# Reviewing a minibinder against a bacterial addiction module antitoxin

Target, the addiction module antitoxin: MVKYRIEIKKSAAKEIEHIAHKDIKPVLEKIYSLAENPRPHNCKKLSGQEKYRIRCGDYRILYSIEDAILIIFVVKVGHRKDVYRGG

Starting design, a 94-residue minibinder: SGRIRRKLRRMARAPLNDTPEEFRRFFSEVVVAIRSLFVDDPYGAVEMFNFMIRVVRRLIRRYERAGNREIASFLRKILRSVERIARIYEEELQ

Here is the predicted structure of the unmutated complex.
């Protein structure tokens, strides 16, 4: 069984700290579930450069997958209305 | 950061007998180590990512000269991953 390491970009970690308190644990659980299943059936590939999105309630988690070294980088976490505004 | 640099120099000069799995494990560990350095020395960490990129490019050239296109191709996948990771950390400095 292949297991990926999860790395959370500093700015994404700050975003997680500022989401609604009741949603922090479910969001973290969803993020760490990617270690064993990096491309779950409900993920959406955003580009040809291995950038992906998954949902957790009203939140969207943007991440990249580095298959060659088995690392996932979580790059953005935000409310569905806001996750695409910064970039 | 001297320890990471020394590991990278040793890999750059290593005999041409490593497997894809050995390269994967080595560079994954180095990336995690540099990420830890980023907390205390973000500019040093970015510099170390750039040094790692040079080491991977040197390994690619060495394996190509030896006629091992399969390992060189795998190392190119590692290079692209490390370059993307380096950009992530460079962007965090801005």
């Amino acid at each position: 069984m292949v297991k990926y390491r999860i790395e959370i970009k500093k700015s994404a970690a700050k975003e997680i700290e500022h989401i609604a308190h009741k949603d922090i644990k479910p969001v973290l659980e969803k993020i760490y579930s990617l270690a064993e299943n990096p491309r779950p059936h409900n993920c959406k590939k955003l580009s040809g450069q291995e950038k992906y999105r998954i949902r957790c309630g009203d939140y969207r988690i943007l991440y990249s997958i580095e298959d060659a070294i088995l690392i996932i980088f979580v790059v953005k976490v935000g409310h569905r209305k806001d996750v695409y505004r910064g970039g | 950061s001297g320890r990471i640099r020394r590991k990278l120099r040793r890999m750059a000069r290593a005999p041409l007998n490593d497997t894809p799995e050995e390269f994967r494990r080595f560079f994954s560990e180095v990336v995690v180590a540099i990420r830890s350095l980023f907390v205390d020395d973000p500019y040093g960490a970015v510099e170390m990512f750039n040094f790692m990129i040079r080491v991977v490019r040197r390994l690619i050239r060495r394996y190509e000269r030896a006629g091992n296109r399969e390992i060189a191709s795998f190392l190119r996948k590692i290079l692209r991953s490390v370059e993307r990771i380096a950009r992530i950390y460079e962007e965090e400095l801005q």

The site consists mostly of the target's strands and adjoining loops. Target Ile69, Ile71 and Phe73 form a hydrophobic patch, bordered by the charged Arg5, Glu7, Lys9, Lys10 and Glu66. The starting binder meets this surface with helices 2 and 4.

All structures and binding effects described here are computed, and none is measured. Each mutant is built on and compared with the incumbent, the best design so far.

## Ile85 to Trp

Binder Ile85, in helix 4, rests against target Glu66 and Phe73. With Trp in its place, predicted affinity decreases. The indole touches target Glu7, Ile71 and Phe73, but binder Arg24 and Glu92 lose hydrogen bonds to the target backbone at Ala68 and Ser11, respectively. The bulky ring probably shifts how the binder sits.

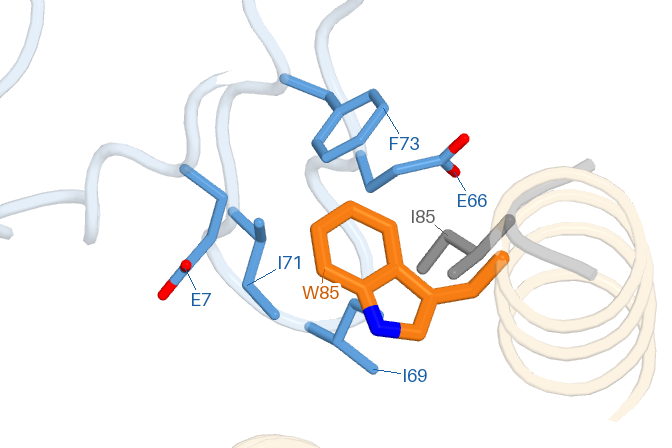
Binder Ile85 (gray) to Trp (orange), with target Glu7, Glu66, Ile71 and Phe73 in blue. In every panel, a dashed line is a polar contact in that particular model; some don't hold up in repeat predictions, and the text doesn't count them.

## Arg35 to His

In helix 2, binder Arg35 forms a salt bridge with target Glu7. Substituting His increases predicted affinity, and this mutant becomes the incumbent. His35 stays against target Glu7, reaches Phe73 and hydrogen-bonds to the backbone of Ile8, while binder Val31 gains contact with target Ile69 and Phe73. The shorter side chain may let helix 2 settle closer, outweighing the lost salt bridge and some helix 4 packing.

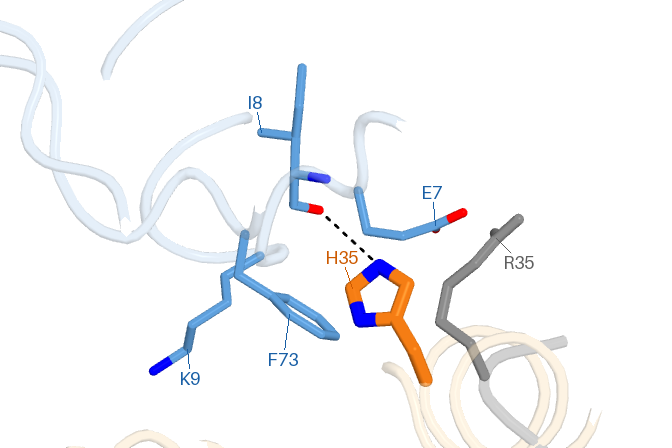
Binder Arg35 to His, beside target Glu7, Ile8, Lys9 and Phe73.

## Arg58 to Thr

Binder Arg58 lies in helix 3 and has no lasting contact with the target. Predicted affinity is about the same with Thr, so Arg stays. Thr58 also lies outside the interface, which likely explains the indifference.

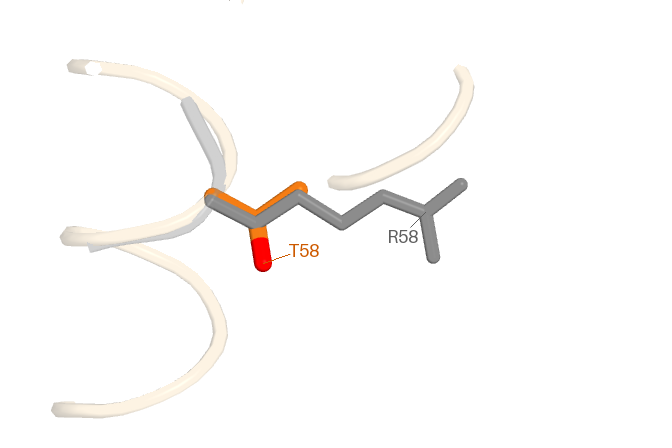
Binder Arg58 to Thr, with no target residue near enough to show.

## Val32 to Ile

Binder Val32, in helix 2, touches target Arg5 and Glu7. Lengthening it to Ile leaves predicted affinity essentially unchanged, and the incumbent stands. The added carbon reaches target Ile71, apparently too small a gain to matter here.

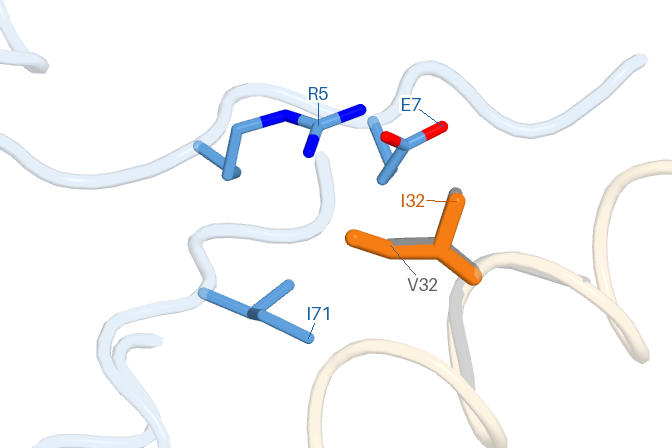
Binder Val32 to Ile, near target Arg5, Glu7 and Ile71.

## Ser28 to Arg and Arg87 to Ala

Binder Ser28, in helix 2, touches target Ile69 and hydrogen-bonds to its backbone; binder Arg87, in helix 4, has no stable target partner. Predicted affinity holds level, and neither substitution is kept. Arg28 lies along target Ile69 and Ile71 without the hydrogen bond, perhaps an even trade. Ala87 stays clear of the target.

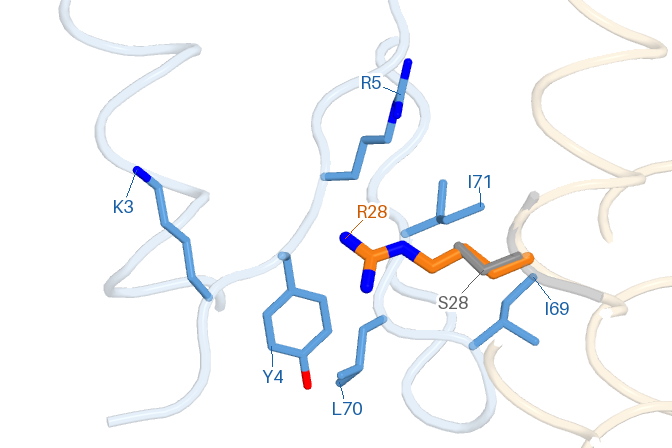
Binder Ser28 to Arg, with target Arg5, Ile69, Leu70 and Ile71.

## Phe74 to Ile and Glu92 to Trp

In helix 4, binder Phe74 grazes target Ala68, while binder Glu92 forms a salt bridge with target Lys9 and a hydrogen bond with Ser11. Predicted affinity decreases sharply, and the mutant cannot be placed reliably on the target. Losing the acid beside target Lys9 could be responsible, as could disturbed packing within the binder at position 74.

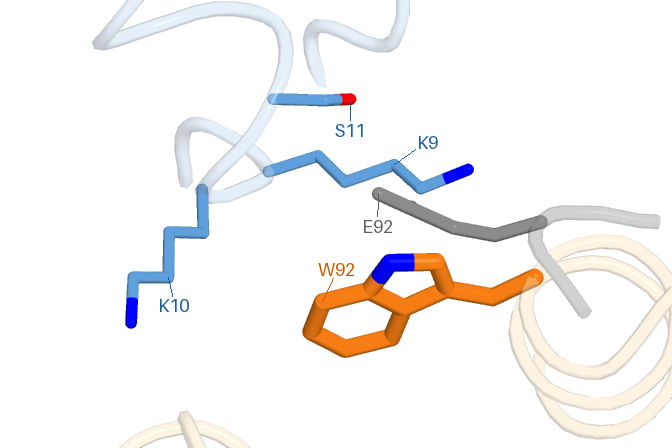
Binder Glu92 to Trp, beside target Lys9, Lys10 and Ser11.

## Ser28 to His and Val46 to Ile

Binder Ser28 hydrogen-bonds to the backbone of target Ile69, whereas binder Val46, in helix 3, lies outside the interface. Together the substitutions increase predicted affinity, and both are carried forward. His28 keeps the hydrogen bond and adds packing against target Arg5 and Ile71. That is a plausible source of the gain, though Ile46, still without a target partner, may help within the binder.

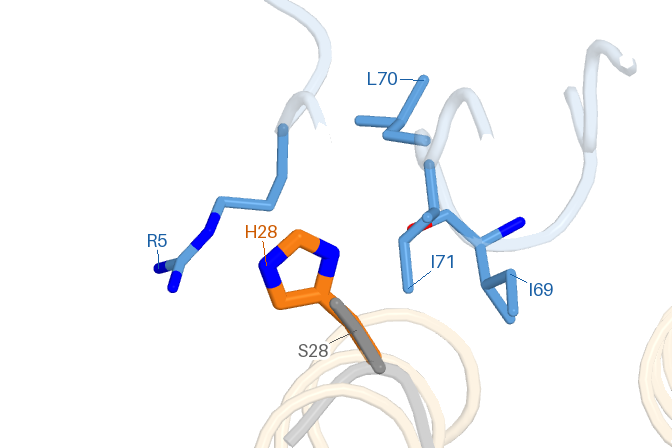
Binder Ser28 to His, among target Arg5, Ile69, Leu70 and Ile71.

## Arg84 to His and Ile85 to Lys

Binder Arg84, in helix 4, touches target Glu50 and forms a salt bridge with Glu66; binder Ile85 covers target Glu66 and Phe73. The result is a large decrease in predicted affinity, with no dependable model of the complex. Removing a salt bridge while putting a charge against the hydrophobic patch probably unseats helix 4, but the effects cannot be separated.

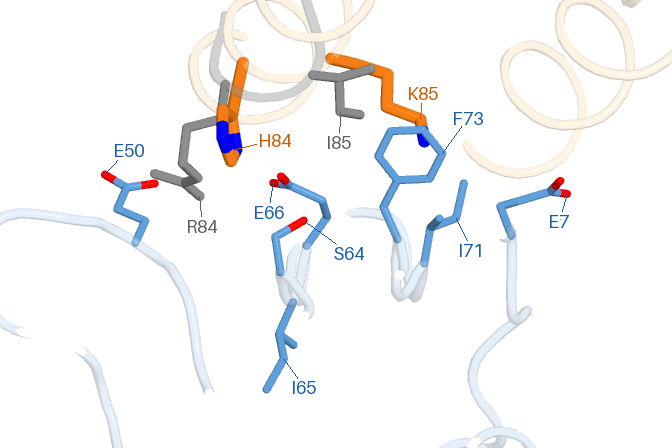
Binder Arg84 to His and Ile85 to Lys, facing target Glu50, Glu66, Ile71 and Phe73.

## Glu70 to Arg

Binder Glu70, in helix 4, makes no persistent target contact. Reversing its charge has little effect on predicted affinity, so the incumbent remains. Arg70 finds no partner either and is presumably too distant to matter.

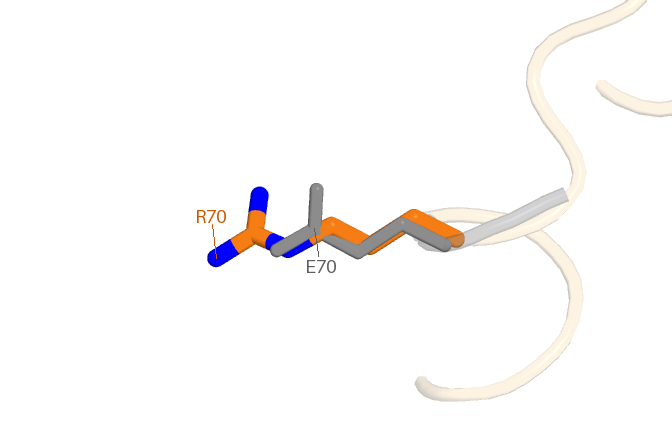
Binder Glu70 to Arg, with no target residue within drawing range.

## Val31 to Ala and Asp40 to Tyr

Binder Val31, in helix 2, sits on target Ile69, Ile71 and Phe73, and the binder's loop residue Asp40 forms a salt bridge with target Lys10. Predicted affinity decreases. Ala31 only brushes the target isoleucines, Tyr40 finds no lasting partner, and binder His28 and His35 lose contact with target Ile71 and Phe73, respectively. Thinner packing and the missing charge pair may both contribute.

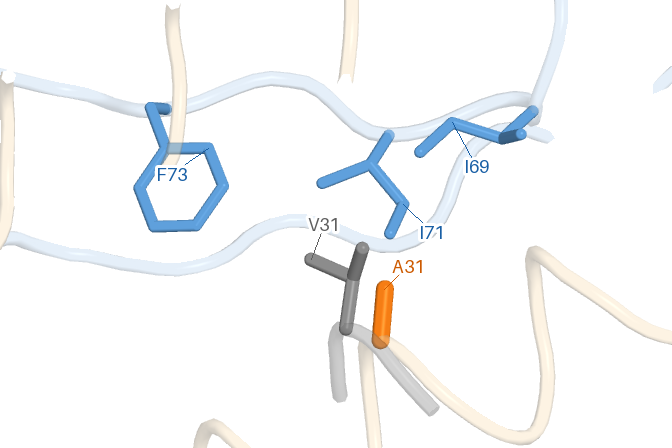
Binder Val31 to Ala, over target Ile69, Ile71 and Phe73.

## Ser81 to Ala and Tyr89 to Asp

In helix 4, binder Ser81 hydrogen-bonds to target Glu66, and binder Tyr89 skims target Phe73. Predicted affinity scarcely moves, and the pair is dropped. Ala81 still touches target Glu66, without the hydrogen bond. Asp89 forms a salt bridge with target Lys9 as binder Glu92 loses its own, so one acid seems simply to replace another.

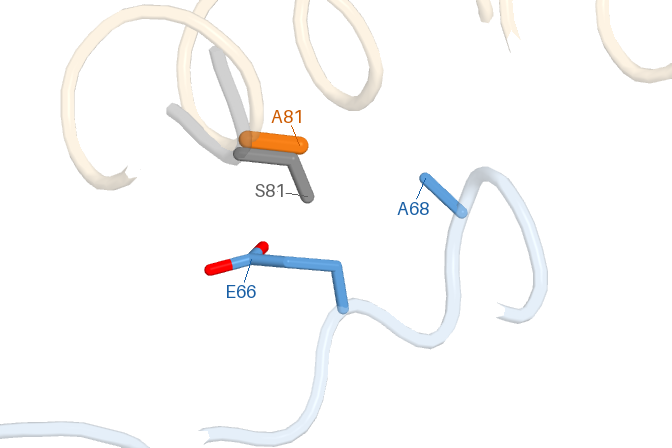
Binder Ser81 to Ala, near target Glu66 and Ala68.

## His28 to Arg and Val32 to Ile

Binder His28 touches target Arg5 and Ile71 and bonds to the Ile69 backbone; binder Val32 now touches only target Arg5. Predicted affinity stays about level, leaving the incumbent in place. Arg28 hydrogen-bonds to the target backbone at Ile69 and Leu70, while Ile32 meets target Arg5 and Ile71. The pair appears to cover much the same ground.

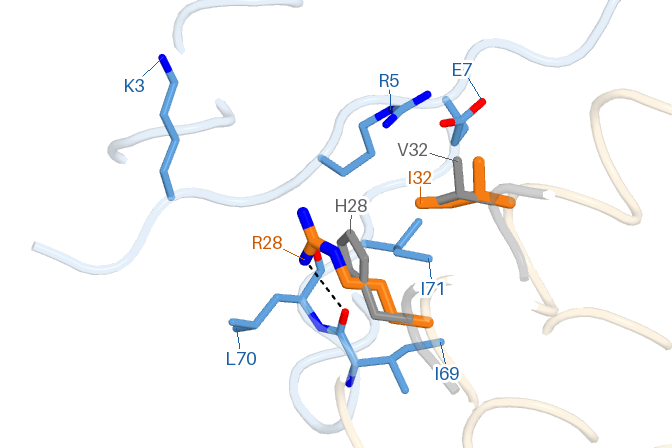
Binder His28 to Arg and Val32 to Ile, with target Arg5, Ile69, Leu70 and Ile71.

## Val31 to Ile and Glu92 to Tyr

Binder Val31 occupies the hydrophobic patch, and binder Glu92 pairs with target Lys9. Predicted affinity decreases steeply. Ile31 keeps the same partners, while Tyr92 touches target Lys9 and Ser11 without a salt bridge. The lost charge is a likely cause, consistent with the Trp92 mutant, although crowding at position 31 remains possible.

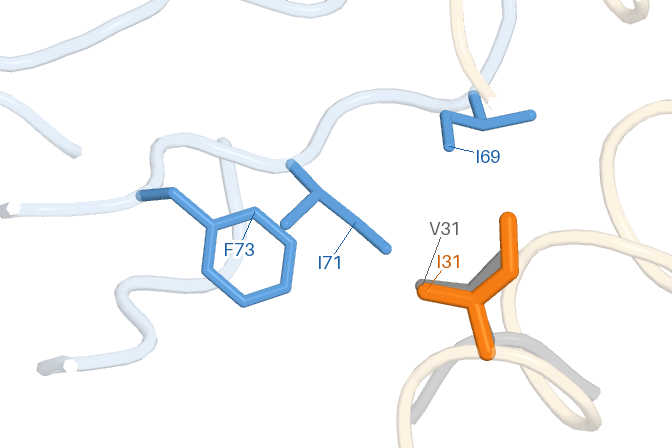
Binder Val31 to Ile, over target Ile69, Ile71 and Phe73.

## Arg24 to Val and Asp40 to Pro

Binder Arg24, in helix 2, hydrogen-bonds to the target backbone at Asp67 and Ala68 and lies along Ala68, Ile69 and Leu70. Binder Asp40 pairs with target Lys10. Replacing both greatly decreases predicted affinity. Val24 still touches target Ile69 and Leu70 but loses the hydrogen bonds, and Pro40 loses the salt bridge. The binder probably suffers from losing polar anchors at both ends of helix 2, in unknown proportion.

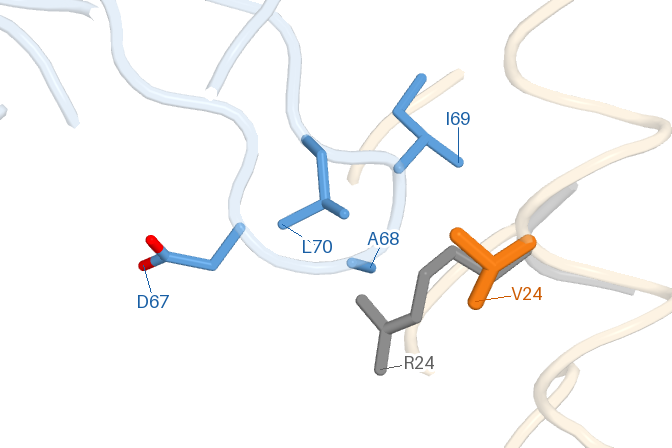
Binder Arg24 to Val, beside target Asp67, Ala68, Ile69 and Leu70.

## Val32 to Ile and Ile88 to Leu

Binder Val32 contacts target Arg5, and binder Ile88, in helix 4, contacts target Lys9 and Val75. Predicted affinity increases, making this mutant the incumbent. Ile32 spans target Arg5, Glu7 and Ile71, Leu88 covers target Phe73 and Val75, and binder Arg87 gains a hydrogen bond to target Gln49. Ile32 alone was neutral in an earlier design, which points toward Leu88 fitting the patch better, though the two may cooperate.

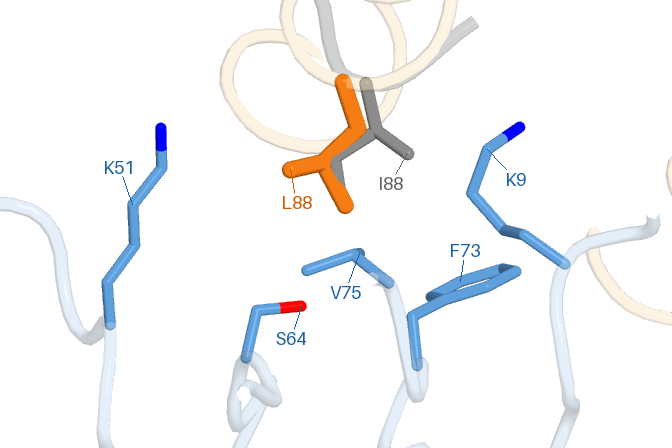
Binder Ile88 to Leu, near target Lys9, Phe73 and Val75.

## Leu88 to Phe

Binder Leu88 lies against target Phe73 and Val75. With Phe as the sole substitution, predicted affinity decreases sharply. Phe88 keeps those partners, reaches target Ser64 and hydrogen-bonds through its backbone to target Lys9. However, binder His35, Val39 and Arg87 lose contacts with target Lys9, Lys10 and Gln49, respectively, suggesting that the ring displaces other parts of the interface.

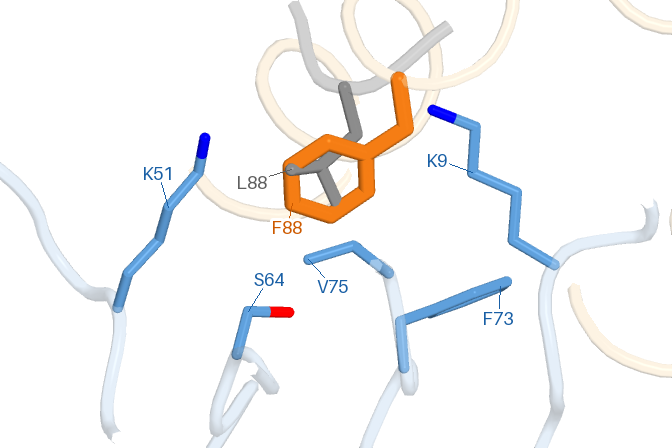
Binder Leu88 to Phe, with target Lys9, Ser64, Phe73 and Val75.

## His35 to Asn and Leu88 to Tyr

Binder His35 touches target Glu7, Lys9 and Phe73 and bonds to the Ile8 backbone; binder Leu88 covers target Phe73 and Val75. Predicted affinity decreases for this pair. Asn35 hydrogen-bonds to target Glu7 instead of Ile8, and Tyr88 adds contact with target Lys9 and Ser64. Binder Val31 leaves target Phe73, and binder Arg87 loses target Gln49. Aromatic bulk may again be costly, but the role of Asn35 is unresolved.

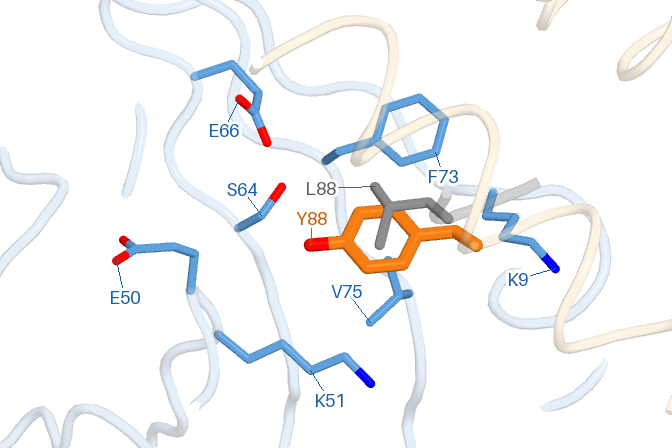
Binder Leu88 to Tyr, among target Lys9, Ser64, Phe73 and Val75.

## Phe74 to Leu and Leu88 to Val

Binder Phe74 lightly contacts target Ala68, while binder Leu88 rests on target Phe73 and Val75. A large decrease in predicted affinity follows. Leu74 has no stable target contact, and Val88 touches only target Lys9. Val is probably too short to reach the patch, although the substitution at position 74 may share the blame.

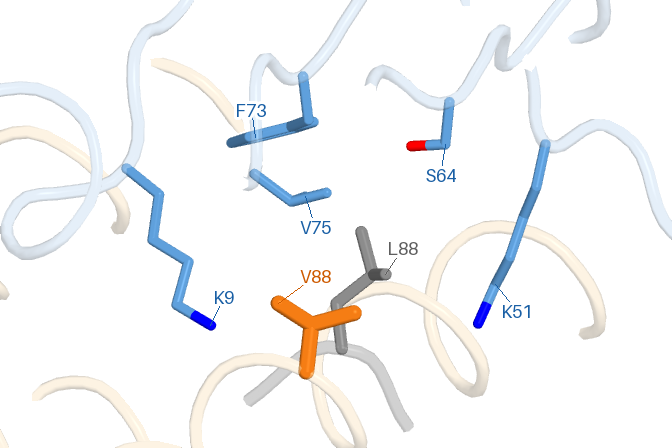
Binder Leu88 to Val, near target Lys9, Phe73 and Val75.

## The final design

The best design carries Ser28 to His, Val32 to Ile, Arg35 to His, Val46 to Ile and Ile88 to Leu. Its predicted affinity is far higher than the starting design's, and its interface is modelled with confidence.

Final sequence: SGRIRRKLRRMARAPLNDTPEEFRRFFHEVVIAIHSLFVDDPYGAIEMFNFMIRVVRRLIRRYERAGNREIASFLRKILRSVERIARLYEEELQ

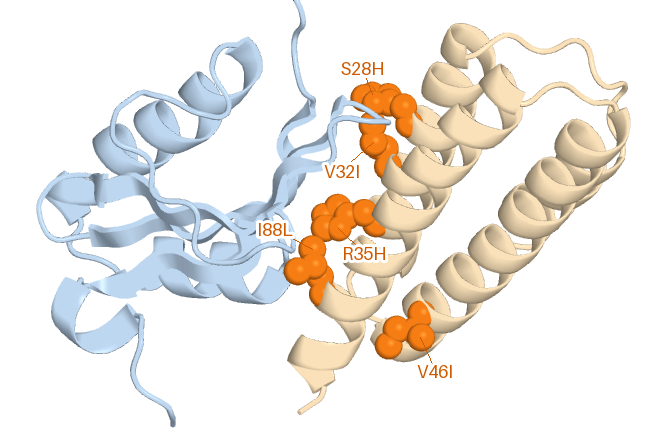
The final complex, with the target pale blue, the binder pale orange and side chains that differ from the start as orange spheres.

## What this target wants from a binder

The predictions favor medium-sized aliphatic side chains over target Ile69, Ile71, Phe73 and Val75, supplied by binder Val31, Ile32, Ile85 and Leu88. Alongside these, they favor residues that both pack and hydrogen-bond to the target backbone: binder Arg24, His28 and His35, with Arg a plausible alternative at 28. Around the rim, the preferred designs keep complementary charges, with binder Asp40 at target Lys10, binder Arg84 at target Glu66, and an acid such as binder Glu92 at target Lys9.

The predictions most clearly disfavor aromatic bulk at binder positions 85 and 88, even when it adds contacts. Paired substitutions also suggest avoiding smaller side chains at 31 and 88, a charge at 85, replacement of binder Phe74, and removal of the polar anchors at 24, 40, 84 and 92.